Editing a nanobody against CusF

The target was the cation efflux system protein CusF from an unclassified Variovorax, possibly a single domain of it.

Target sequence: MAEGKVESVEPDSITISHGPVPSLKWPSMTMGFSKPDANAFAEVKPGDTVRFEFKEGGPMGYELLTVQRVQPGAKQ

Starting nanobody, numbered sequentially like the target: EVQLVESGGGLVEAGGSLRLSCVASGLTSPIAVVAWFRQVPGQEREFVSHIIVENDRIYYADSVKGRFTISRDNAKNAMYLQMNELKPDDTAVYYCAAKIMRRIGGGDYRMEDFWGQGTQVTVSS

Here is the predicted structure of the unmutated complex.
């Protein structure tokens, strides 16, 4: 499970500025993740903070499994 | 600036073989993923194969598994697609692609996708 802020949403991908992913030795960074289909995660919008999971094996190597919006201010 | 250039496309009879090459230039950072896609005019771009460089895992689309082989040569910054037992349905423009991590200043990183211009493969029956 990783967390980040959505930078953009495209028909086939979502770009997320996310925190480190230690299991892959990734620093905090911005990258695109493939969607499993064009209708997936339709409520996700640029500017949202999300928690998400992904796997290897999408067309460009990484594909989203789950994306959940974190409500702004809900845990302040 | 990063450029990817494909070569090796052409006309081939069904059952024949072709080897595509993709050479990267302008690299200042490691490549994370190398991939081949193909596109028939009027259709969406289709995944063919990729390598996850970190662990050298290779994935193929079911339609090409057992006939195509992806490989890379780190010393030449090159990626290859060996296509055997070609079928008319393999006719398409083939694109190489790379996912590359770049440092964008201030200690921040961005992983970006780069695409070649494509090479035509035509398989006659």
């Amino acid at each position: 499970m990783a967390e980040g802020k959505v930078e953009s949403v495209e028909p086939d991908s979502i770009t997320i500025s996310h925190g480190p992913v230690p299991s892959l030795k990734w620093p905090s960074m911005t990258m695109g993740f493939s969607k499993p289909d064009a209708n997936a995660f339709a409520e996700v919008k640029p500017g949202d903070t999300v928690r998400f999971e992904f796997k290897e094996g999408g067309p460009m190597g990484y594909e989203l499994l789950t994306v959940q919006r974190v409500q702004p201010g809900a845990k302040q | 600036e990063v450029q990817l250039v494909e070569s090796g496309g052409g006309l081939v009879e069904a059952g024949g073989s072709l080897r595509l090459s993709c050479v990267a230039s302008g690299l200042t950072s490691p490549i994370a993923v190398v991939a081949w896609f193909r596109q028939v005019p009027g259709q969406e771009r289709e995944f063919v194969s990729h390598i996850i460089v970190e662990n050298d895992r290779i994935y193929y689309a079911d339609s090409v598994k057992g006939r195509f082989t992806i490989s890379r040569d780190n010393a030449k910054n090159a990626m290859y697609l060996q296509m055997n037992e070609l079928k008319p349905d393999d006719t398409a423009v083939y694109y190489c692609a790379a996912k590359i991590m770049r440092r964008i200043g201030g200690g921040d990183y961005r992983m970006e996708d780069f695409w070649g211009q494509g090479t035509q493969v035509t398989v006659s029956s």

The structures and binding effects described here, however plausible, were all computed rather than measured.

The first design combined V33I, E54R and K99Y. Binder V33, in CDR1, had packed against target M60 and G61, E54 in CDR2 had grazed target L24, W26 and Y62, and K99 in CDR3 had rested on target M60 and Y62. Adding these edits was predicted to make binding weaker, and the starting nanobody remained the working design. No reliable pose emerged. Crowding around target M60 was possible, but no single edit could be blamed.

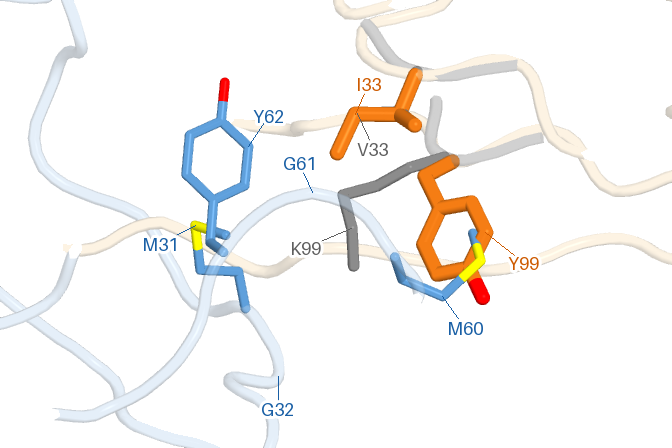
K99Y and V33I, laid onto the earlier pose near target M60, G61 and Y62, with old side chains gray, new ones orange and target residues blue. Only one of the repeated predictions is pictured each time, with dashes for its possible hydrogen bonds; the text goes by what most predictions agree on, which may be fewer bonds.

K99V alone shortened the binder lysine that lay against target M60 and Y62. The variant's modelled grip was looser than before, and it was set aside. Its placement was again uncertain. Lysine's long, flexible chain may have suited this spot better than a short, branched valine or the rigid ring tried earlier.

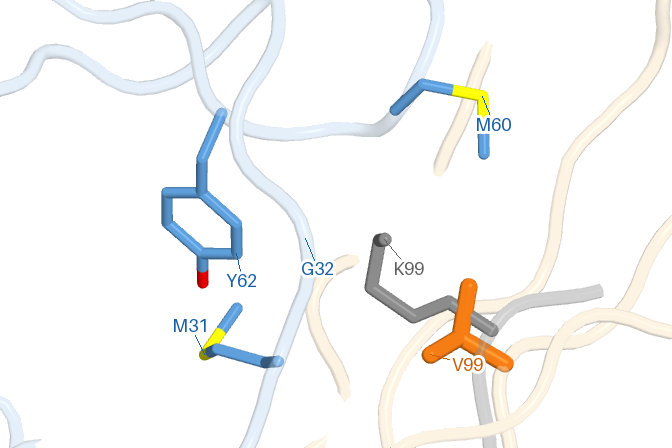
K99V near target M31, M60 and Y62.

The next design paired E54I with N55R in CDR2. Binder E54 had only brushed target L24, W26 and Y62, while N55 had hydrogen-bonded to target E56. The computed takeaway was that binding held steady, and neither edit was kept. I54 found no lasting contact. R55 packed against target E56 and formed a salt bridge with it, but binder Y59 lost its hydrogen bond to the same glutamate, so gain and loss may have cancelled.

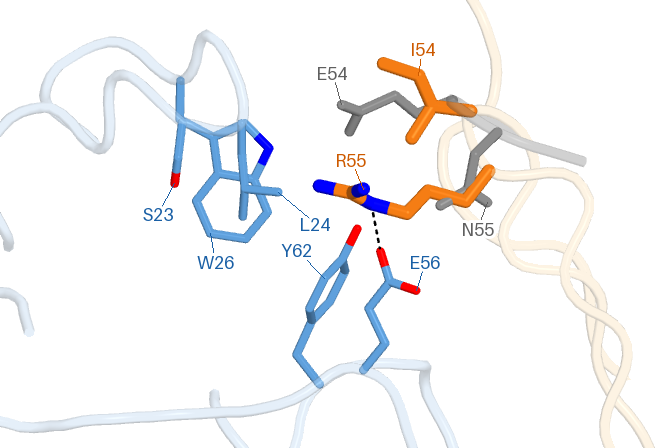
N55R and E54I near target L24, W26, E56 and Y62.

A97L and Y109V changed CDR3. Binder A97 had touched target M60, and Y109 had lain against target P27 and M29 while its backbone hydrogen-bonded to that of target T30. With these edits, the binder was predicted to hold the target less avidly, and both were dropped. The complex could not be modelled with confidence, leaving crowding at 97 and loss of the ring at 109 as possible causes.

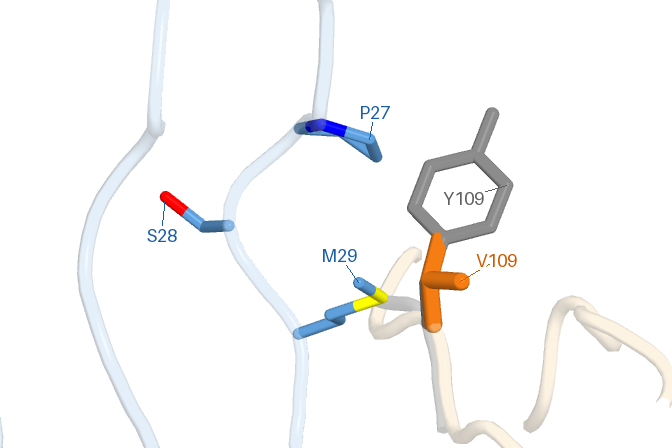
Y109V near target P27, S28 and M29.

E54D trimmed one methylene from the binder glutamate that skimmed target L24, W26 and Y62. With it included, the binder was expected to track the working design closely, and the glutamate stayed. The aspartate made no stable contact, which suggested that the position contributed little in this setting.

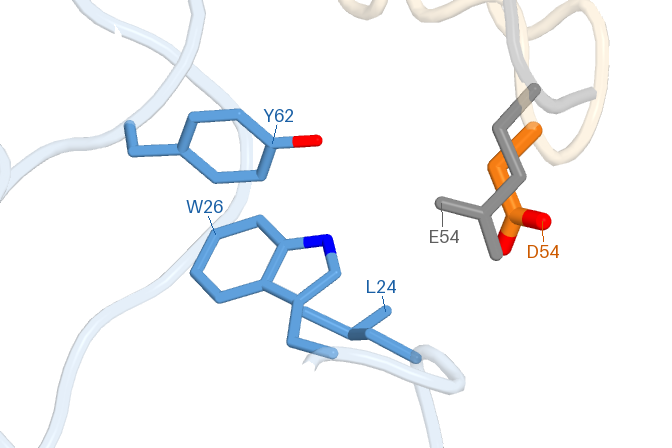
E54D near target L24, W26 and Y62.

Another design brought together N55A, Y109E and D113F. Binder N55 had hydrogen-bonded to target E56, Y109 had contacted target P27, M29 and T30, and D113 in CDR3 had leaned on target M60. The set was expected to weaken binding and was discarded. It gave no dependable pose. A charged glutamate seemed a poor partner for proline and methionine, though either other edit could have mattered.

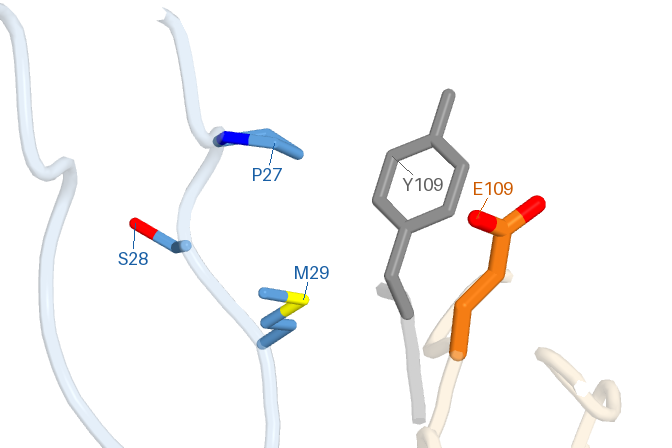
Y109E near target P27, S28 and M29.

H50N and I52R in CDR2 came with R110V in CDR3. Binder H50 had packed on target G57 and G61 and hydrogen-bonded to the backbone of G58 and P59, while I52 had touched target G61. Binder R110 had formed a salt bridge with target E7 and lain against T30. Adding the three was predicted to make binding tighter, and this became the working design.

N50 kept the bond to target P59, and R52 packed against target E56 and M60 while hydrogen-bonding to the backbone of G58 and G61. Glycine leaves backbone exposed, which probably suited arginine's several hydrogen-bond donors. Binder E54 gained a bond to target Y62, despite nearing the like-charged E56, and binder M101 reached target W26. These gains apparently outweighed V110's faint contact and the loss of binder R57's salt bridge and M111's backbone bond, although no edit could take sole credit.

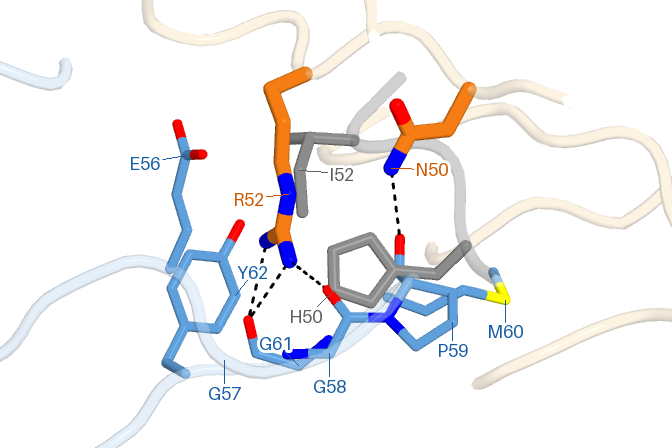
I52R and H50N along the target stretch from E56 to Y62.

A98D put a charge on a CDR3 alanine that scarcely reached target M60. The variant's predicted grip was no tighter or looser than before, so the alanine remained. D98 was just as marginal a contact, probably too peripheral to matter.

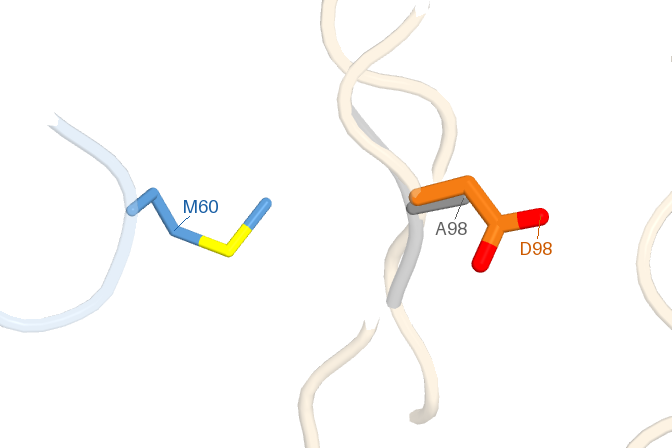
A98D near target M60.

N55R was then tried with V110I. Binder N55 had hydrogen-bonded to target E56, and V110 had brushed target M29 and T30. Here the computed takeaway was that binding improved, and both edits entered the working design. R55 now lay against target L24, instead of pairing with E56 as it had earlier, while I110 still only skimmed its neighbours. The new packing was a plausible cause, but the edits were not separated.

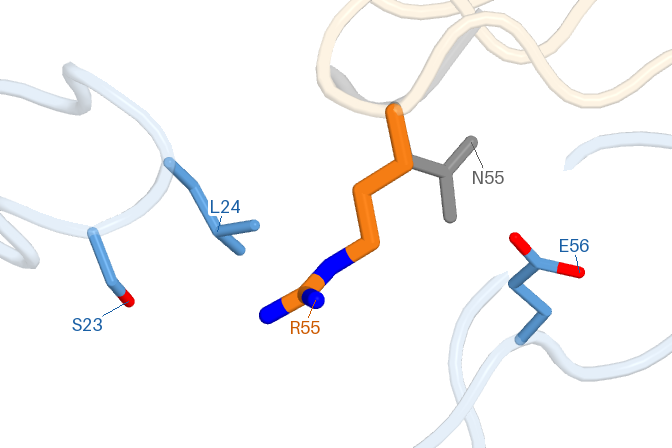
N55R near target S23, L24 and E56.

R55F placed a ring where the binder's arginine had met target L24. With it, the binder was predicted to hold the target much as before, and the arginine stayed. F55 packed against target L24, E56 and Y62. Binder E54 gained contact with target W26, K99 with target Y62, and Y109 a backbone bond to target S28. The contacts did not explain why this brought no benefit.

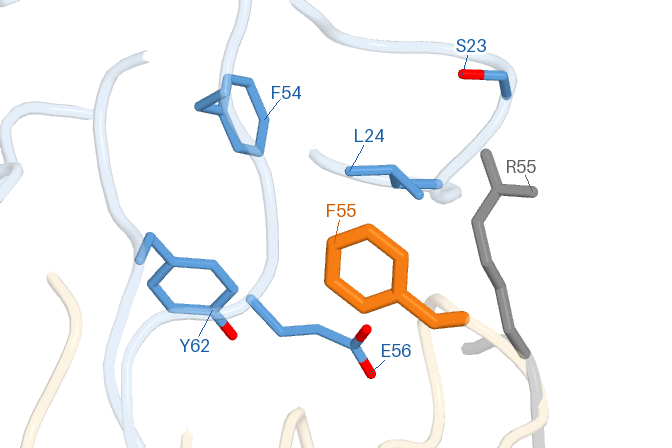
R55F near target L24, E56 and Y62.

A35I enlarged a CDR1 alanine that just reached target M60. With this edit included, the binder was expected to fall far short of the working design, and it was rejected. I35 did pack against the methionine, but the pose shifted. Despite some new contacts, binder V33 lost target M60, and N50 and R52 lost their bonds to the backbone of target P59 and G58, respectively. The methionine seemed to need the room that alanine left.

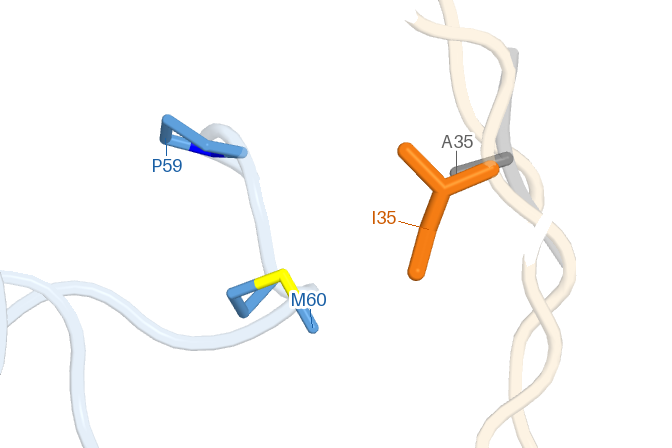
A35I near target P59 and M60, with the old binder laid onto the new pose.

R55Y offered a phenol in place of the binder arginine resting on target L24. It was expected to improve binding and was carried forward. Y55 packed against target L24, E56 and Y62, with the same gains at binder E54, K99 and Y109 that phenylalanine had brought. The contacts therefore did not distinguish the two rings, though tyrosine's hydroxyl may have better suited a partly polar site.

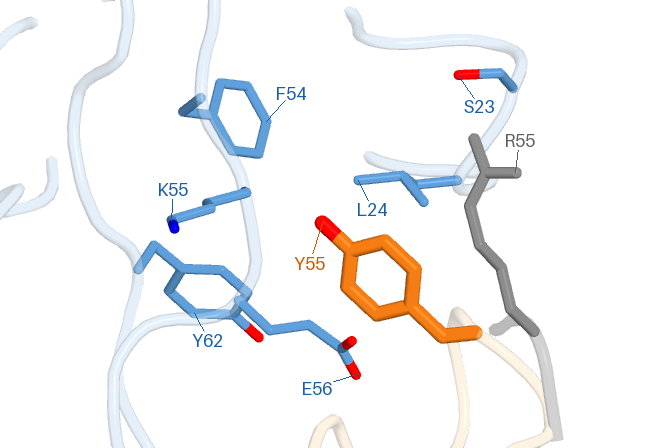
R55Y near target L24, E56 and Y62.

E54V replaced a binder glutamate that by now packed against target L24, W26 and Y62 and hydrogen-bonded to Y62. Adding it was predicted to make binding much weaker, so it was not kept. V54 touched only target L24. Binder Y55 lost its packing, and new hydrogen bonds from Y55 and R52 evidently did not compensate. Position 54 had tolerated isoleucine while loosely engaged, but its polar contact now appeared to support the neighbouring ring.

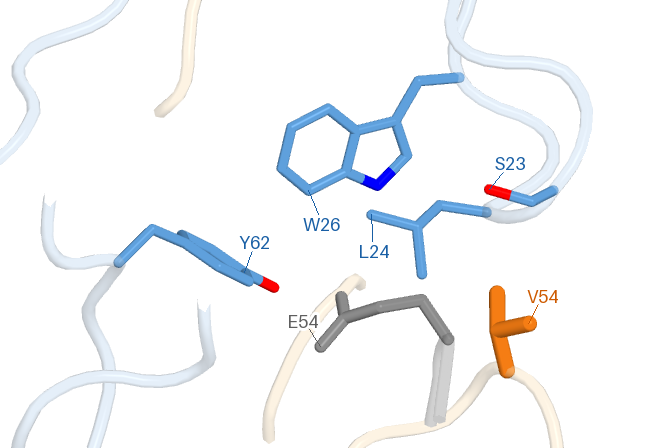
E54V near target L24, W26 and Y62.

M101F and G107K both fell in CDR3. Binder M101 had packed against target W26 and M29, whereas G107 had no lasting contact. The variant's modelled grip was far looser than before, and it was abandoned. No trustworthy pose was found. A rigid ring might have fitted worse than pliable methionine, or losing glycine might have strained the loop.

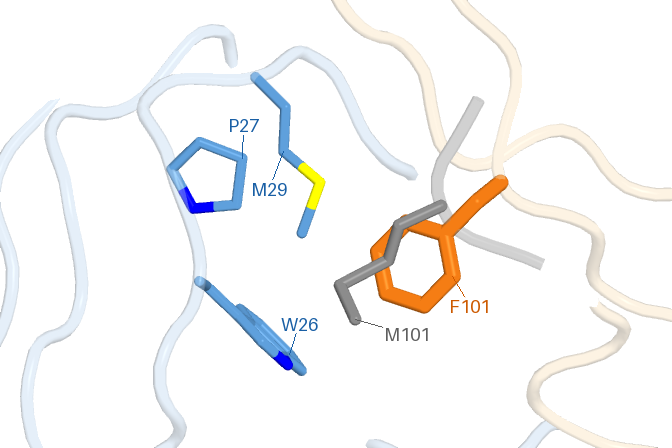
M101F near target W26, P27 and M29.

R57A was paired with Y109L. Binder R57, in CDR2, had regained its salt bridge with target E56, and Y109 had covered target P27 and M29, with backbone bonds to S28 and T30. The computed takeaway was that binding deteriorated sharply, and the working design stood. With no credible pose, the costs of removing the charge and the ring could not be told apart.

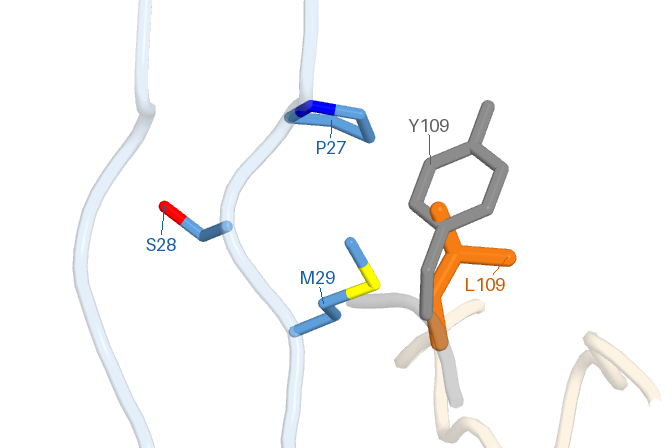
Y109L near target P27, S28 and M29.

R52Y came with D113T. Binder R52 had packed against target E56 and M60, formed a salt bridge with E56 and bonded to the backbone of G58 and G61; D113 had grazed target M60. With both edits, the binder was predicted to hold the target far less avidly, and neither was retained. Y52 preserved the backbone bonds and packed more widely, and T113 settled against target M60. However, the salt bridge vanished and binder E54 lost target W26 and Y62, suggesting that extra packing could not replace these interactions.

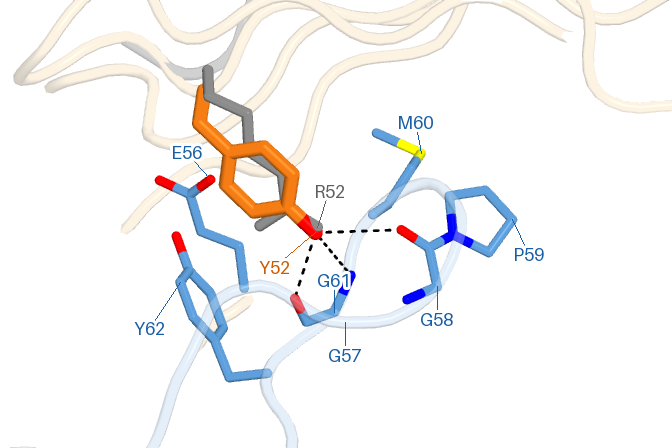
R52Y along the target stretch from E56 to Y62.

E54D was tried again, now on a binder whose glutamate packed against target L24, W26 and Y62 and hydrogen-bonded to Y62. With it included, the binder was expected to outbind the working design, and it took over that role. D54 packed against target L24 and Y62 and hydrogen-bonded to both W26 and Y62. The once neutral edit probably helped because the remodelled CDR2 held the shorter carboxylate within reach of both the indole NH and the phenolic hydroxyl.

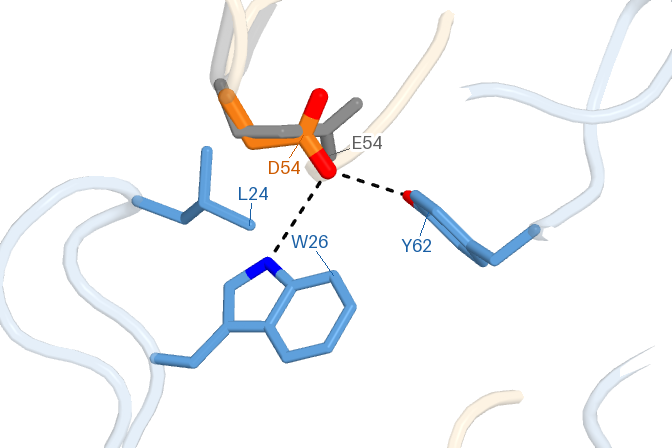
E54D beside target L24, W26 and Y62.

D54S, R57N and Y109V were made together. Binder D54 had bridged target W26 and Y62, R57 had paired with target E56, and Y109 had contacted target P27 through T30. The combination was expected to weaken binding greatly and was dropped. S54 kept target L24 and W26 but lost Y62, and V109 kept its packing but lost the backbone bond to target S28. N57 offered target E56 only a hydrogen bond, and binder R52's salt bridge also disappeared. These losses probably acted together.

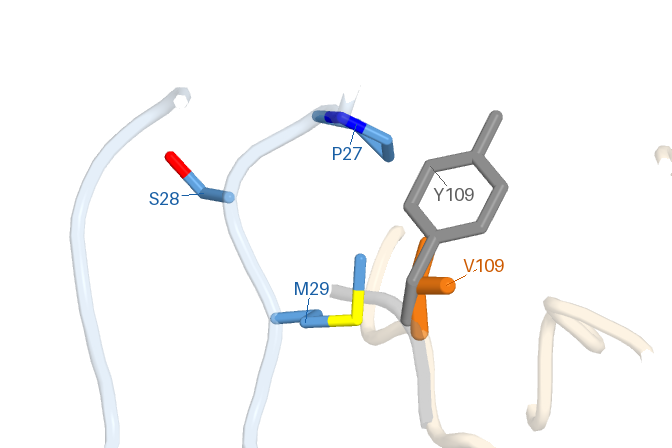
Y109V beside target P27, S28 and M29.

N50H, R52I and I110R restored the starting residues at those positions. Binder N50 and R52 had bonded to the backbone of the target's G58 to G61 segment, R52 had also paired with target E56, and I110 had skimmed target M29 and T30. Adding these reversions was predicted to make binding much weaker, and they were rejected. H50 bonded to target G58 and R110 recovered its salt bridge with target E7, but I52 could only pack. Binder V33 lost target M60, and D54 lost target L24 and W26, consistent with N50 and R52 helping to position their neighbours.

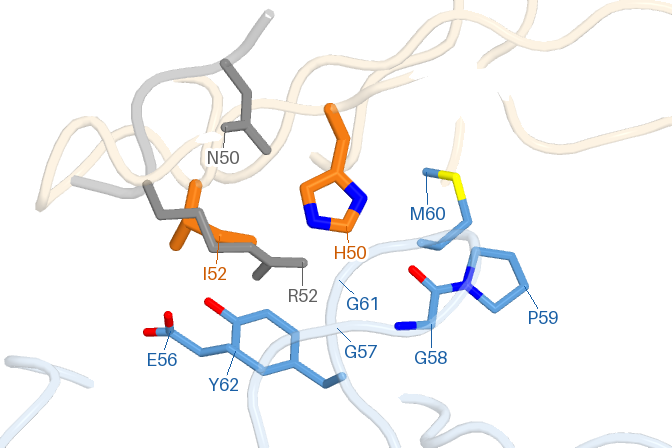
R52I and N50H along the target stretch from E56 to Y62.

The best design overall carried H50N, I52R, E54D, N55Y and R110I. Its interface was modelled with confidence, and its predicted binding was far better than that of the starting nanobody.

Final sequence: EVQLVESGGGLVEAGGSLRLSCVASGLTSPIAVVAWFRQVPGQEREFVSNIRVDYDRIYYADSVKGRFTISRDNAKNAMYLQMNELKPDDTAVYYCAAKIMRRIGGGDYIMEDFWGQGTQVTVSS

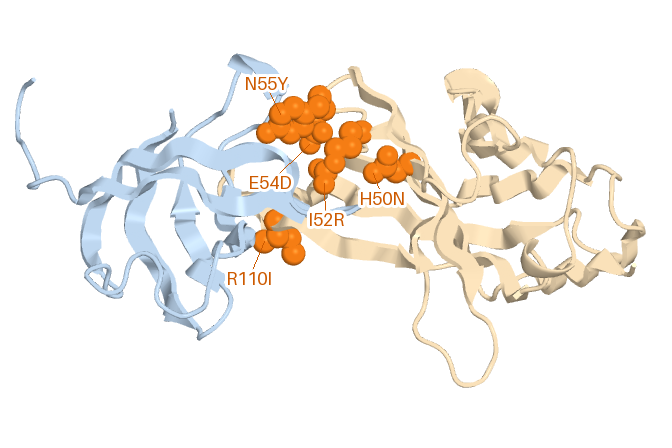
The final complex, with the target pale blue, the binder pale orange and side chains that differ from the start as orange spheres.

The predictions favored a binder that cradled target P59 and M60 without crowding them. Framework F37 and F47 met the proline, while V33, A35, F37, A97 and K99 surrounded the methionine, with a small residue preferred at 35 and long lysine at 99. In CDR2, they favored asparagine at 50 together with arginine at 52 to bond to the target loop's backbone, and R52, R57 and Y59 to engage target E56. A short acid at 54 bridged target W26 and Y62, and tyrosine at 55 covered target L24 and Y62.

In CDR3, binder M101, Y109 and M111 supplied nonpolar packing around target W26, P27, M29 and M31, and Y109 added backbone bonds. Every design that replaced Y109 fared worse, though always alongside other edits, whereas the salt bridge from binder position 110 appeared dispensable. The predictions argued against bulk at 35, valine at 99, a nonpolar residue at 54 once it was engaged, and combinations that stripped positive charge from around target E56.